# An antibody Fv against a bacterial YCII-related domain-containing protein

The binder covered a helical face of a bacterial YCII-related domain-containing protein, along with neighbouring loops. Charged arginine, glutamate and lysine side chains lay at one end of this surface, and aliphatic and aromatic residues formed a largely nonpolar patch beside them. The heavy chain made most of the contacts, with CDR-L3 reaching the charged end.

Target sequence: MSDQTLFLAVFLGGKDNPRMKAWMALPEAERRAKEKEGIAAWHAWVERHKAQIVEMGGPLGKTKSISERGIVDTTNLLTGFTVLRAESAEAAAKLFENHPHFALFPGESVEVMPVLAIPGA

Starting design: VH: EVHLVESGGGLVQPGRSLRLSCAASGFTFWISYMHWVRQAPGKGLEWVSDILWYLDSTGYADSVKGRFTVSRDNAKNSLYLQMNSLRGEDTAIYYCAKESVLDVSSGYFGIDVWGQGTTVTVSS VL: DIQMTQSPILLSASVGDRVTITCRASQSIGKYLNWYQQRTNGSPRLLIYAASKLQSGVPSRFSGSGSGTDFTLTINSLQPDDEADYYCQQQVGDQLGTFGAGTRLEIK

Backbone model:
Amino acid sequence: MSDQTLFLAVFLGGKDNPRMKAWMALPEAERRAKEKEGIAAWHAWVERHKAQIVEMGGPLGKTKSISERGIVDTTNLLTGFTVLRAESAEAAAKLFENHPHFALFPGESVEVMPVLAIPGA
Amino acid sequence: EVHLVESGGGLVQPGRSLRLSCAASGFTFWISYMHWVRQAPGKGLEWVSDILWYLDSTGYADSVKGRFTVSRDNAKNSLYLQMNSLRGEDTAIYYCAKESVLDVSSGYFGIDVWGQGTTVTVSS
Amino acid sequence: DIQMTQSPILLSASVGDRVTITCRASQSIGKYLNWYQQRTNGSPRLLIYAASKLQSGVPSRFSGSGSGTDFTLTINSLQPDDEADYYCQQQVGDQLGTFGAGTRLEIK
């Protein structure tokens, strides 16, 4: 509640992920049925935890890398994010147990980290 | 409130292309399951395409496979339908539609938000 | 593919009547069936989902029943604004968006 920390959750998954390759190889009818199941489970997860969700987030698109060498296209494992409040890192992580991202969809994992206070603020 | 507004319809010759847009407001767009549904003059409803947020996974009716492409832009809360190689039988009102999980515990879905439609006429 | 057959194609009735529209699926779809209303020059509107569950904002004179292959939409105490086309839609995962051909309800 008022004594809770903000956490960033990132949904991880890569194109070389064996689970993703198996998913893409599914017959279309089977994949569509699994997608409907995943959609329902994801909405159930959101409804169950809506009091903790601060920012719904969204899927992440193509990545630009900006460095001393300029701007280039790149890839990474980040596929989406959400922001939530929890009492601790362990409490935040428990919200994602059996999350549809990896339990029903071919995602790899969810990583959760606290948003730290700005030093000197 | 919740709104879907289609645009981009018009009169086009067979073989040409047209791009439909749908502007969404009043709901969390990125997690929504979106559809295009069409209705030929004097005919019933025909599902055309869908797209969901996970991997932008898409589906198409056999009548449009290879010719139509659905896409979405979550930053603009917009759904698109690119229609190539248009034929006379593609003449219809095209509806943008949002499908919702109406019973999360049992997994029941329904298309509960519909736009006003945009008319596509394919004629020589 | 799952075929959805609606009957009747055309129905004519008077205000106050009880009317029934049927929908048959070519194979079992459990309770994964929705009903939509479309008034002349209007967009479709969801009435019933999961065969029998009333959508929010829909008058209680509308009801749905059935499971498996045979489904009905019932309108009790028909009102003038109920003049419309009615469509069933199956919701089995791999055949999204399959609609029946529609039933036109005319008010005498």

All structures and effects on binding described here were computed, not measured, and may be mistaken. Binder residues carry H: for the heavy chain or L: for the light chain, while target residues have no prefix. Numbering is sequential along each chain and follows no antibody scheme. Each trial changed the running best, initially the starting design, and was compared with it.

## 1. H:p.Tyr33Phe and H:p.Val101Ser

H:Tyr33 in CDR-H1 hydrogen-bonded to Arg32 and lay against Lys36 and Ile39, while H:Val101 in CDR-H3 touched Ala40 and His43. With phenylalanine and serine in their places, predicted binding was reduced.

H:Phe33 kept the packing without the hydrogen bond, and H:Ser101 reached only Ala40. H:Trp53 and H:Tyr54 also lost contacts. Thinner nonpolar cover around His43 may have mattered, but neither change was tested alone.

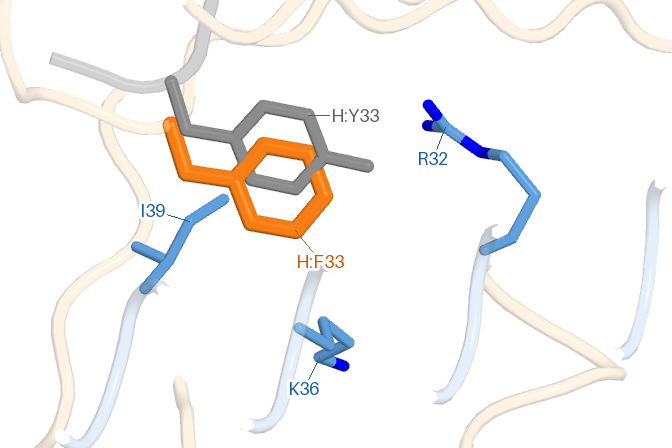
H:p.Tyr33Phe beside Arg32, Lys36 and Ile39, with the old side chain gray, the new one orange and target residues blue. Dashes in these pictures mark polar contacts in a single prediction; the text follows the consensus of the predictions, so the two can differ.

## 2. H:p.Leu52Phe and H:p.Phe109Asn

H:Leu52 in CDR-H2 rested on Glu35 and Ile39, and H:Phe109 in CDR-H3 covered Lys36, Ile39 and Ala40. The variant was expected to be a much weaker binder.

It could not be placed reliably on the target, so its contacts were unknown. Crowding at H:52 and the loss of a nonpolar ring at H:109 were both plausible causes.

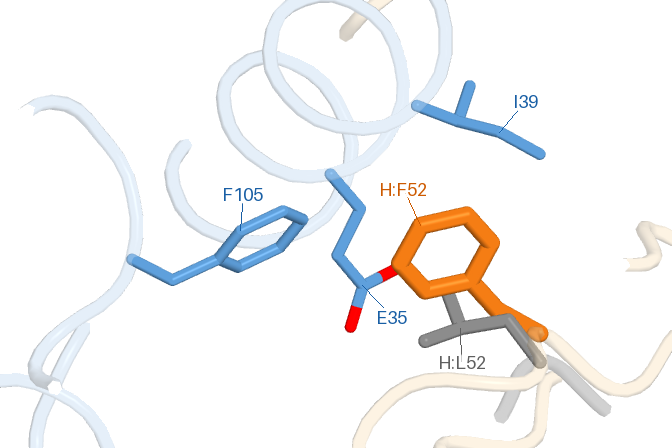
H:p.Leu52Phe with Glu35, Ile39 and Phe105.

## 3. H:p.Leu52Pro and H:p.Leu55Tyr

Two CDR-H2 leucines were replaced: H:Leu52, against Glu35 and Ile39, and H:Leu55, against Met20. Predicted binding was greatly reduced.

H:Pro52 only grazed its partners. H:Tyr55 hydrogen-bonded to Trp23 and Glu35 and touched Met24, but contacts elsewhere with Ala29, His43 and His101 were lost. Proline may have left a gap or strained the loop, though the tyrosine could also have contributed.

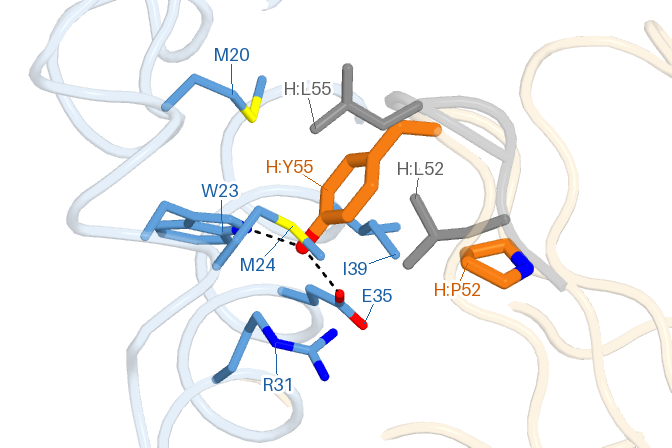
H:p.Leu52Pro and H:p.Leu55Tyr with Met20, Trp23, Met24, Glu35 and Ile39.

## 4. H:p.Tyr33Thr and H:p.Val104Pro

H:Tyr33 spanned Arg32, Lys36 and Ile39, whereas H:Val104 in CDR-H3 touched only Ala44. Together the changes improved predicted binding, and both entered the running best.

H:Pro104 contacted His43 as well as Ala44. H:Thr33 scarcely reached Ile39, and H:Trp53 and H:Tyr54 lost some packing, but the H:Thr58 backbone gained a hydrogen bond to Arg32. The tyrosine appeared dispensable, and proline may have steadied CDR-H3 against the helix, although their separate effects were unknown.

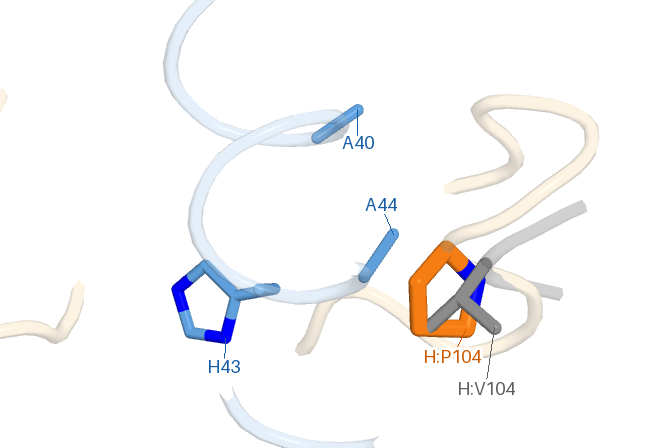
H:p.Val104Pro with Ala40, His43 and Ala44.

## 5. H:p.Leu52Trp

In the running best, H:Leu52 sat against Arg32, Glu35 and Ile39. Tryptophan here was expected to give a weaker binder.

The indole kept Ile39 but exchanged the charged residues for Trp42 and Phe105. Its neighbours rearranged: H:Trp53 left Ile39 for Pro59, and H:Leu55 took over Pro106 from H:Tyr54. This isolated change suggested that leucine's size suited the site, consistent with the phenylalanine and proline variants.

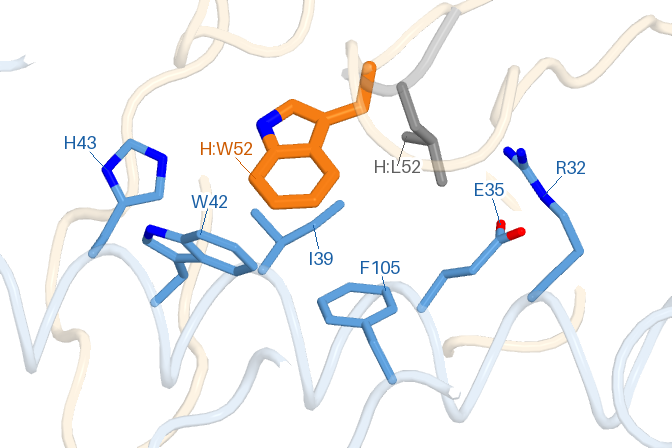
H:p.Leu52Trp with Arg32, Glu35, Ile39, Trp42 and Phe105.

## 6. L:p.Leu96Trp

L:Leu96 in CDR-L3 made only glancing contact with Arg32. After the change to tryptophan, predicted binding was essentially unchanged, and leucine stayed.

L:Trp96 did lie against Arg32. Aromatic rings often pair well with arginine, but this added contact brought no evident benefit.

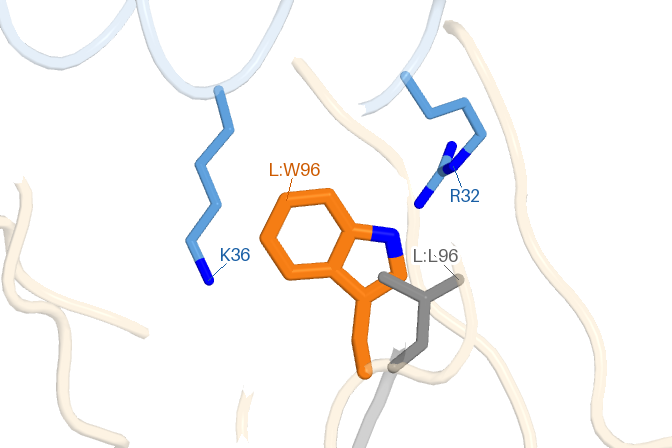
L:p.Leu96Trp with Arg32 and Lys36.

## 7. H:p.Tyr54Leu and L:p.Leu96Phe

H:Tyr54 in CDR-H2 nestled against Trp23, Phe105 and Pro106, while L:Leu96 just brushed Arg32. Replacing both reduced predicted binding.

H:Leu54 retained only Phe105, and L:Phe96 met Lys36. Uncompensated loss of packing around H:54 was a possible reason, but the light-chain change could not be excluded.

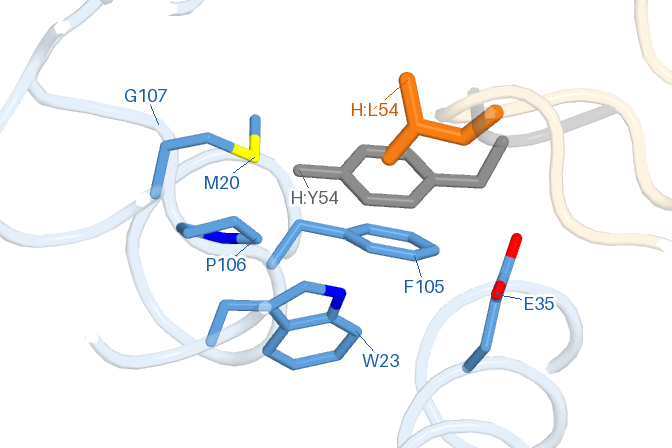
H:p.Tyr54Leu with Met20, Trp23, Phe105 and Pro106.

## 8. H:p.Tyr54Ile

H:Tyr54, still touching Trp23, Phe105 and Pro106, became isoleucine. The variant was expected to bind about as well as the running best and was not kept.

H:Ile54 contacted Trp42 and Phe105, while H:Leu55 picked up Trp23, Phe105 and Pro106. The neighbouring leucine probably made up for the missing ring, a compensation not seen in trial 7.

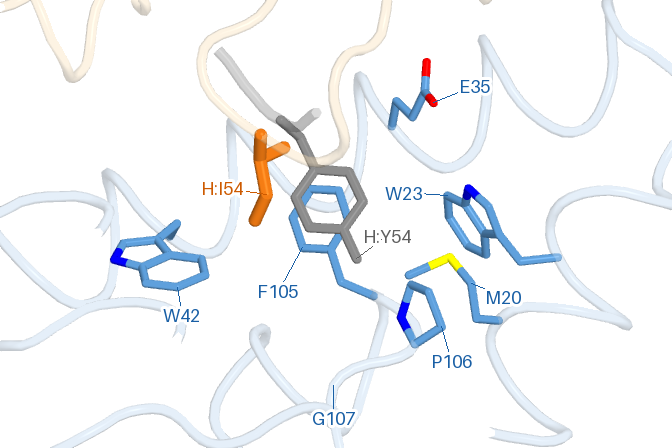
H:p.Tyr54Ile with Trp23, Trp42, Phe105 and Pro106.

## 9. L:p.Gly93Pro and L:p.Asp94Ser

In CDR-L3, L:Gly93 skimmed Arg32, Ala33 and Lys36, and L:Asp94 touched Ala29. Predicted binding was improved, and the pair was carried forward.

L:Pro93 settled against Ala33 and Lys36, while L:Ser94 kept Ala29. L:Leu96 gained packing with Arg32 and H:Trp53 with Phe105, although the H:Thr58 hydrogen bond disappeared. Proline may have added nonpolar surface and stiffened the loop, but serine's share was not isolated.

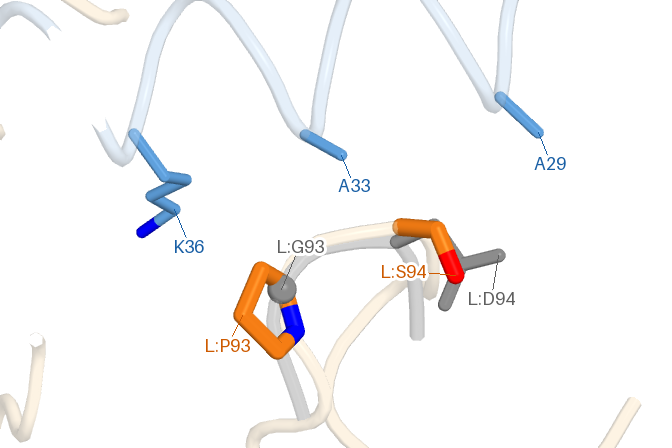
L:p.Gly93Pro and L:p.Asp94Ser with Ala29, Ala33 and Lys36.

## 10. H:p.Asp50Asn and H:p.Phe109Leu

H:Asp50 in CDR-H2 formed a salt bridge with Arg32, and H:Phe109 leaned on Lys36. The resulting design was expected to be a weaker binder.

Neutral H:Asn50 had no lasting target contact. H:Leu109 still touched Lys36, but that lysine lost its salt bridge to H:Glu99 and gained a hydrogen bond to the L:Gln95 backbone. The lost charge pairing was a likely cause, though either change could have contributed.

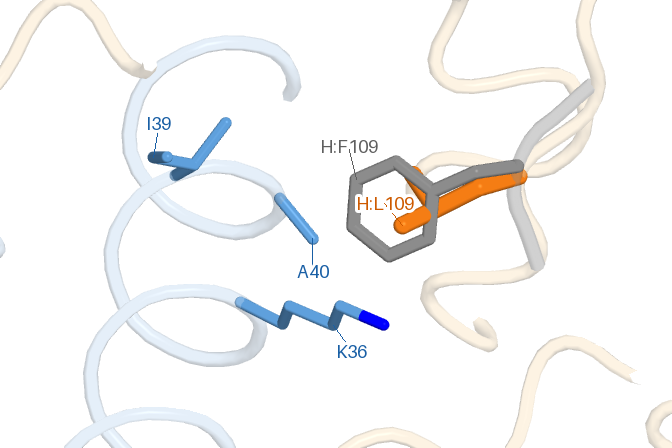
H:p.Phe109Leu with Lys36, Ile39 and Ala40.

## 11. L:p.Pro93Arg

L:Pro93 lay against Ala33 and Lys36. Arginine left predicted binding about the same, so proline remained.

L:Arg93 touched the same residues, perhaps through its aliphatic stem. This suggested that proline's rigidity was not essential as long as a side chain occupied the space.

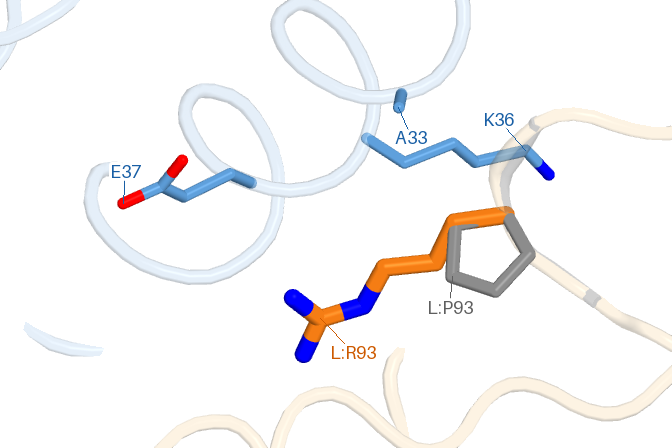
L:p.Pro93Arg with Ala33, Lys36 and Glu37.

## 12. H:p.Ile31Phe

H:Ile31 in CDR-H1 touched His43 and Met56, and its backbone hydrogen-bonded to His43. With phenylalanine, the design was expected to be a stronger binder and became the running best.

H:Phe31 preserved those interactions and added Trp42 and Val46. H:Trp53 left Phe105 to pack against and hydrogen-bond with His43, which H:Pro104 also contacted again. The larger ring probably filled the nonpolar patch between helix and loop more completely.

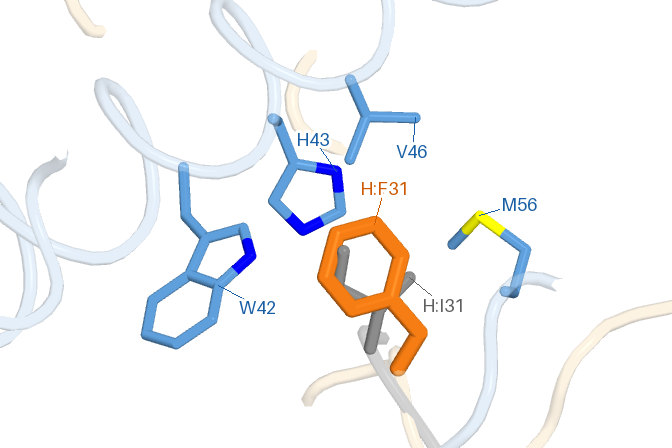
H:p.Ile31Phe with Trp42, His43, Val46 and Met56.

## 13. H:p.Trp53Ile and H:p.Pro104Ala

H:Trp53 in CDR-H2 covered Ile39, Trp42 and His43, hydrogen-bonding to the histidine, while H:Pro104 touched His43 and Ala44. Predicted binding was roughly unchanged, and neither change was adopted.

H:Ile53 kept only Ile39 and H:Ala104 only Ala44, and H:Phe109 lost Ile39. However, H:Tyr54 gained hydrogen bonds to His101 and the Gly107 backbone, which may have offset the losses.

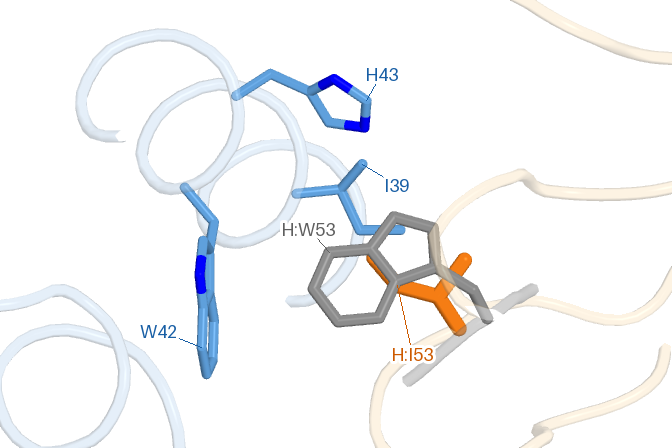
H:p.Trp53Ile with Ile39, Trp42 and His43.

## 14. L:p.Gln55Tyr

L:Gln55 in CDR-L2 had no persistent contact with the target. Tyrosine made no clear difference to predicted binding and was not retained.

L:Tyr55 did not engage the target either, presumably because the position lay too far away.

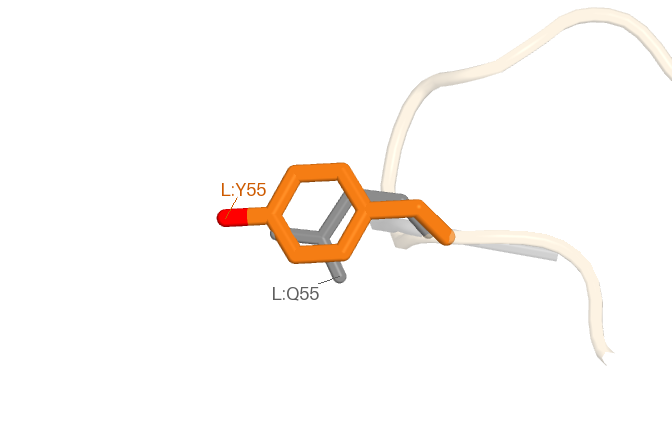
L:p.Gln55Tyr, with no target residue near enough to be drawn.

## The final design and the target's preferences

The best design overall came from trial 12 and carried H:p.Ile31Phe, H:p.Tyr33Thr, H:p.Val104Pro, L:p.Gly93Pro and L:p.Asp94Ser. It was expected to be a much stronger binder than the starting design, and its interface was modelled with confidence.

Final design: VH: EVHLVESGGGLVQPGRSLRLSCAASGFTFWFSTMHWVRQAPGKGLEWVSDILWYLDSTGYADSVKGRFTVSRDNAKNSLYLQMNSLRGEDTAIYYCAKESVLDPSSGYFGIDVWGQGTTVTVSS VL: DIQMTQSPILLSASVGDRVTITCRASQSIGKYLNWYQQRTNGSPRLLIYAASKLQSGVPSRFSGSGSGTDFTLTINSLQPDDEADYYCQQQVPSQLGTFGAGTRLEIK

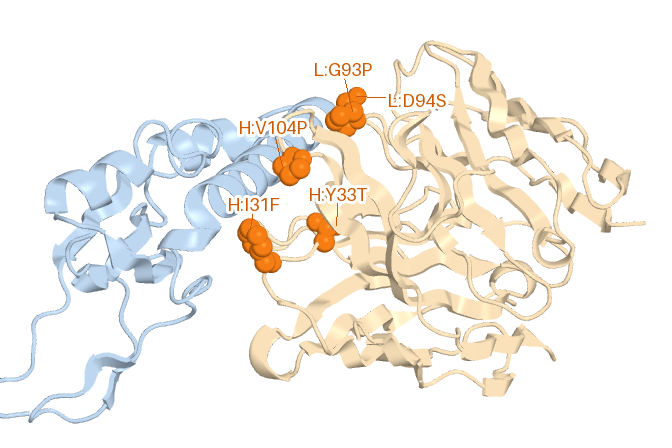
The final complex, with the target pale blue, the binder pale orange and side chains that differ from the start as orange spheres.

The predictions favored broad nonpolar cover from Ile39 to Val46 and across the Met56 loop. Phenylalanine at H:31 was the only improvement traced to a single change. Beside it, H:Trp30, never varied, covered Met56 to Pro59, while H:Leu52, H:Trp53, H:Val101, H:Pro104 and H:Phe109 lined the helix. H:Tyr54 met Phe105 and Pro106, though isoleucine served about equally well. Smaller nonpolar residues at H:53 and H:104 were also tolerated together.

At the charged end, the predictions favored acidic residues at H:50 and H:99 opposite Arg32 and Lys36, and a side chain at L:93, either proline or arginine, against Ala33 and Lys36. They argued against added bulk at H:52. Less certainly, because these changes came in pairs, they disfavored proline there, a neutral H:50, and small polar residues at H:101 or H:109. Tryptophan at L:96 and tyrosine at L:55 offered no predicted gain.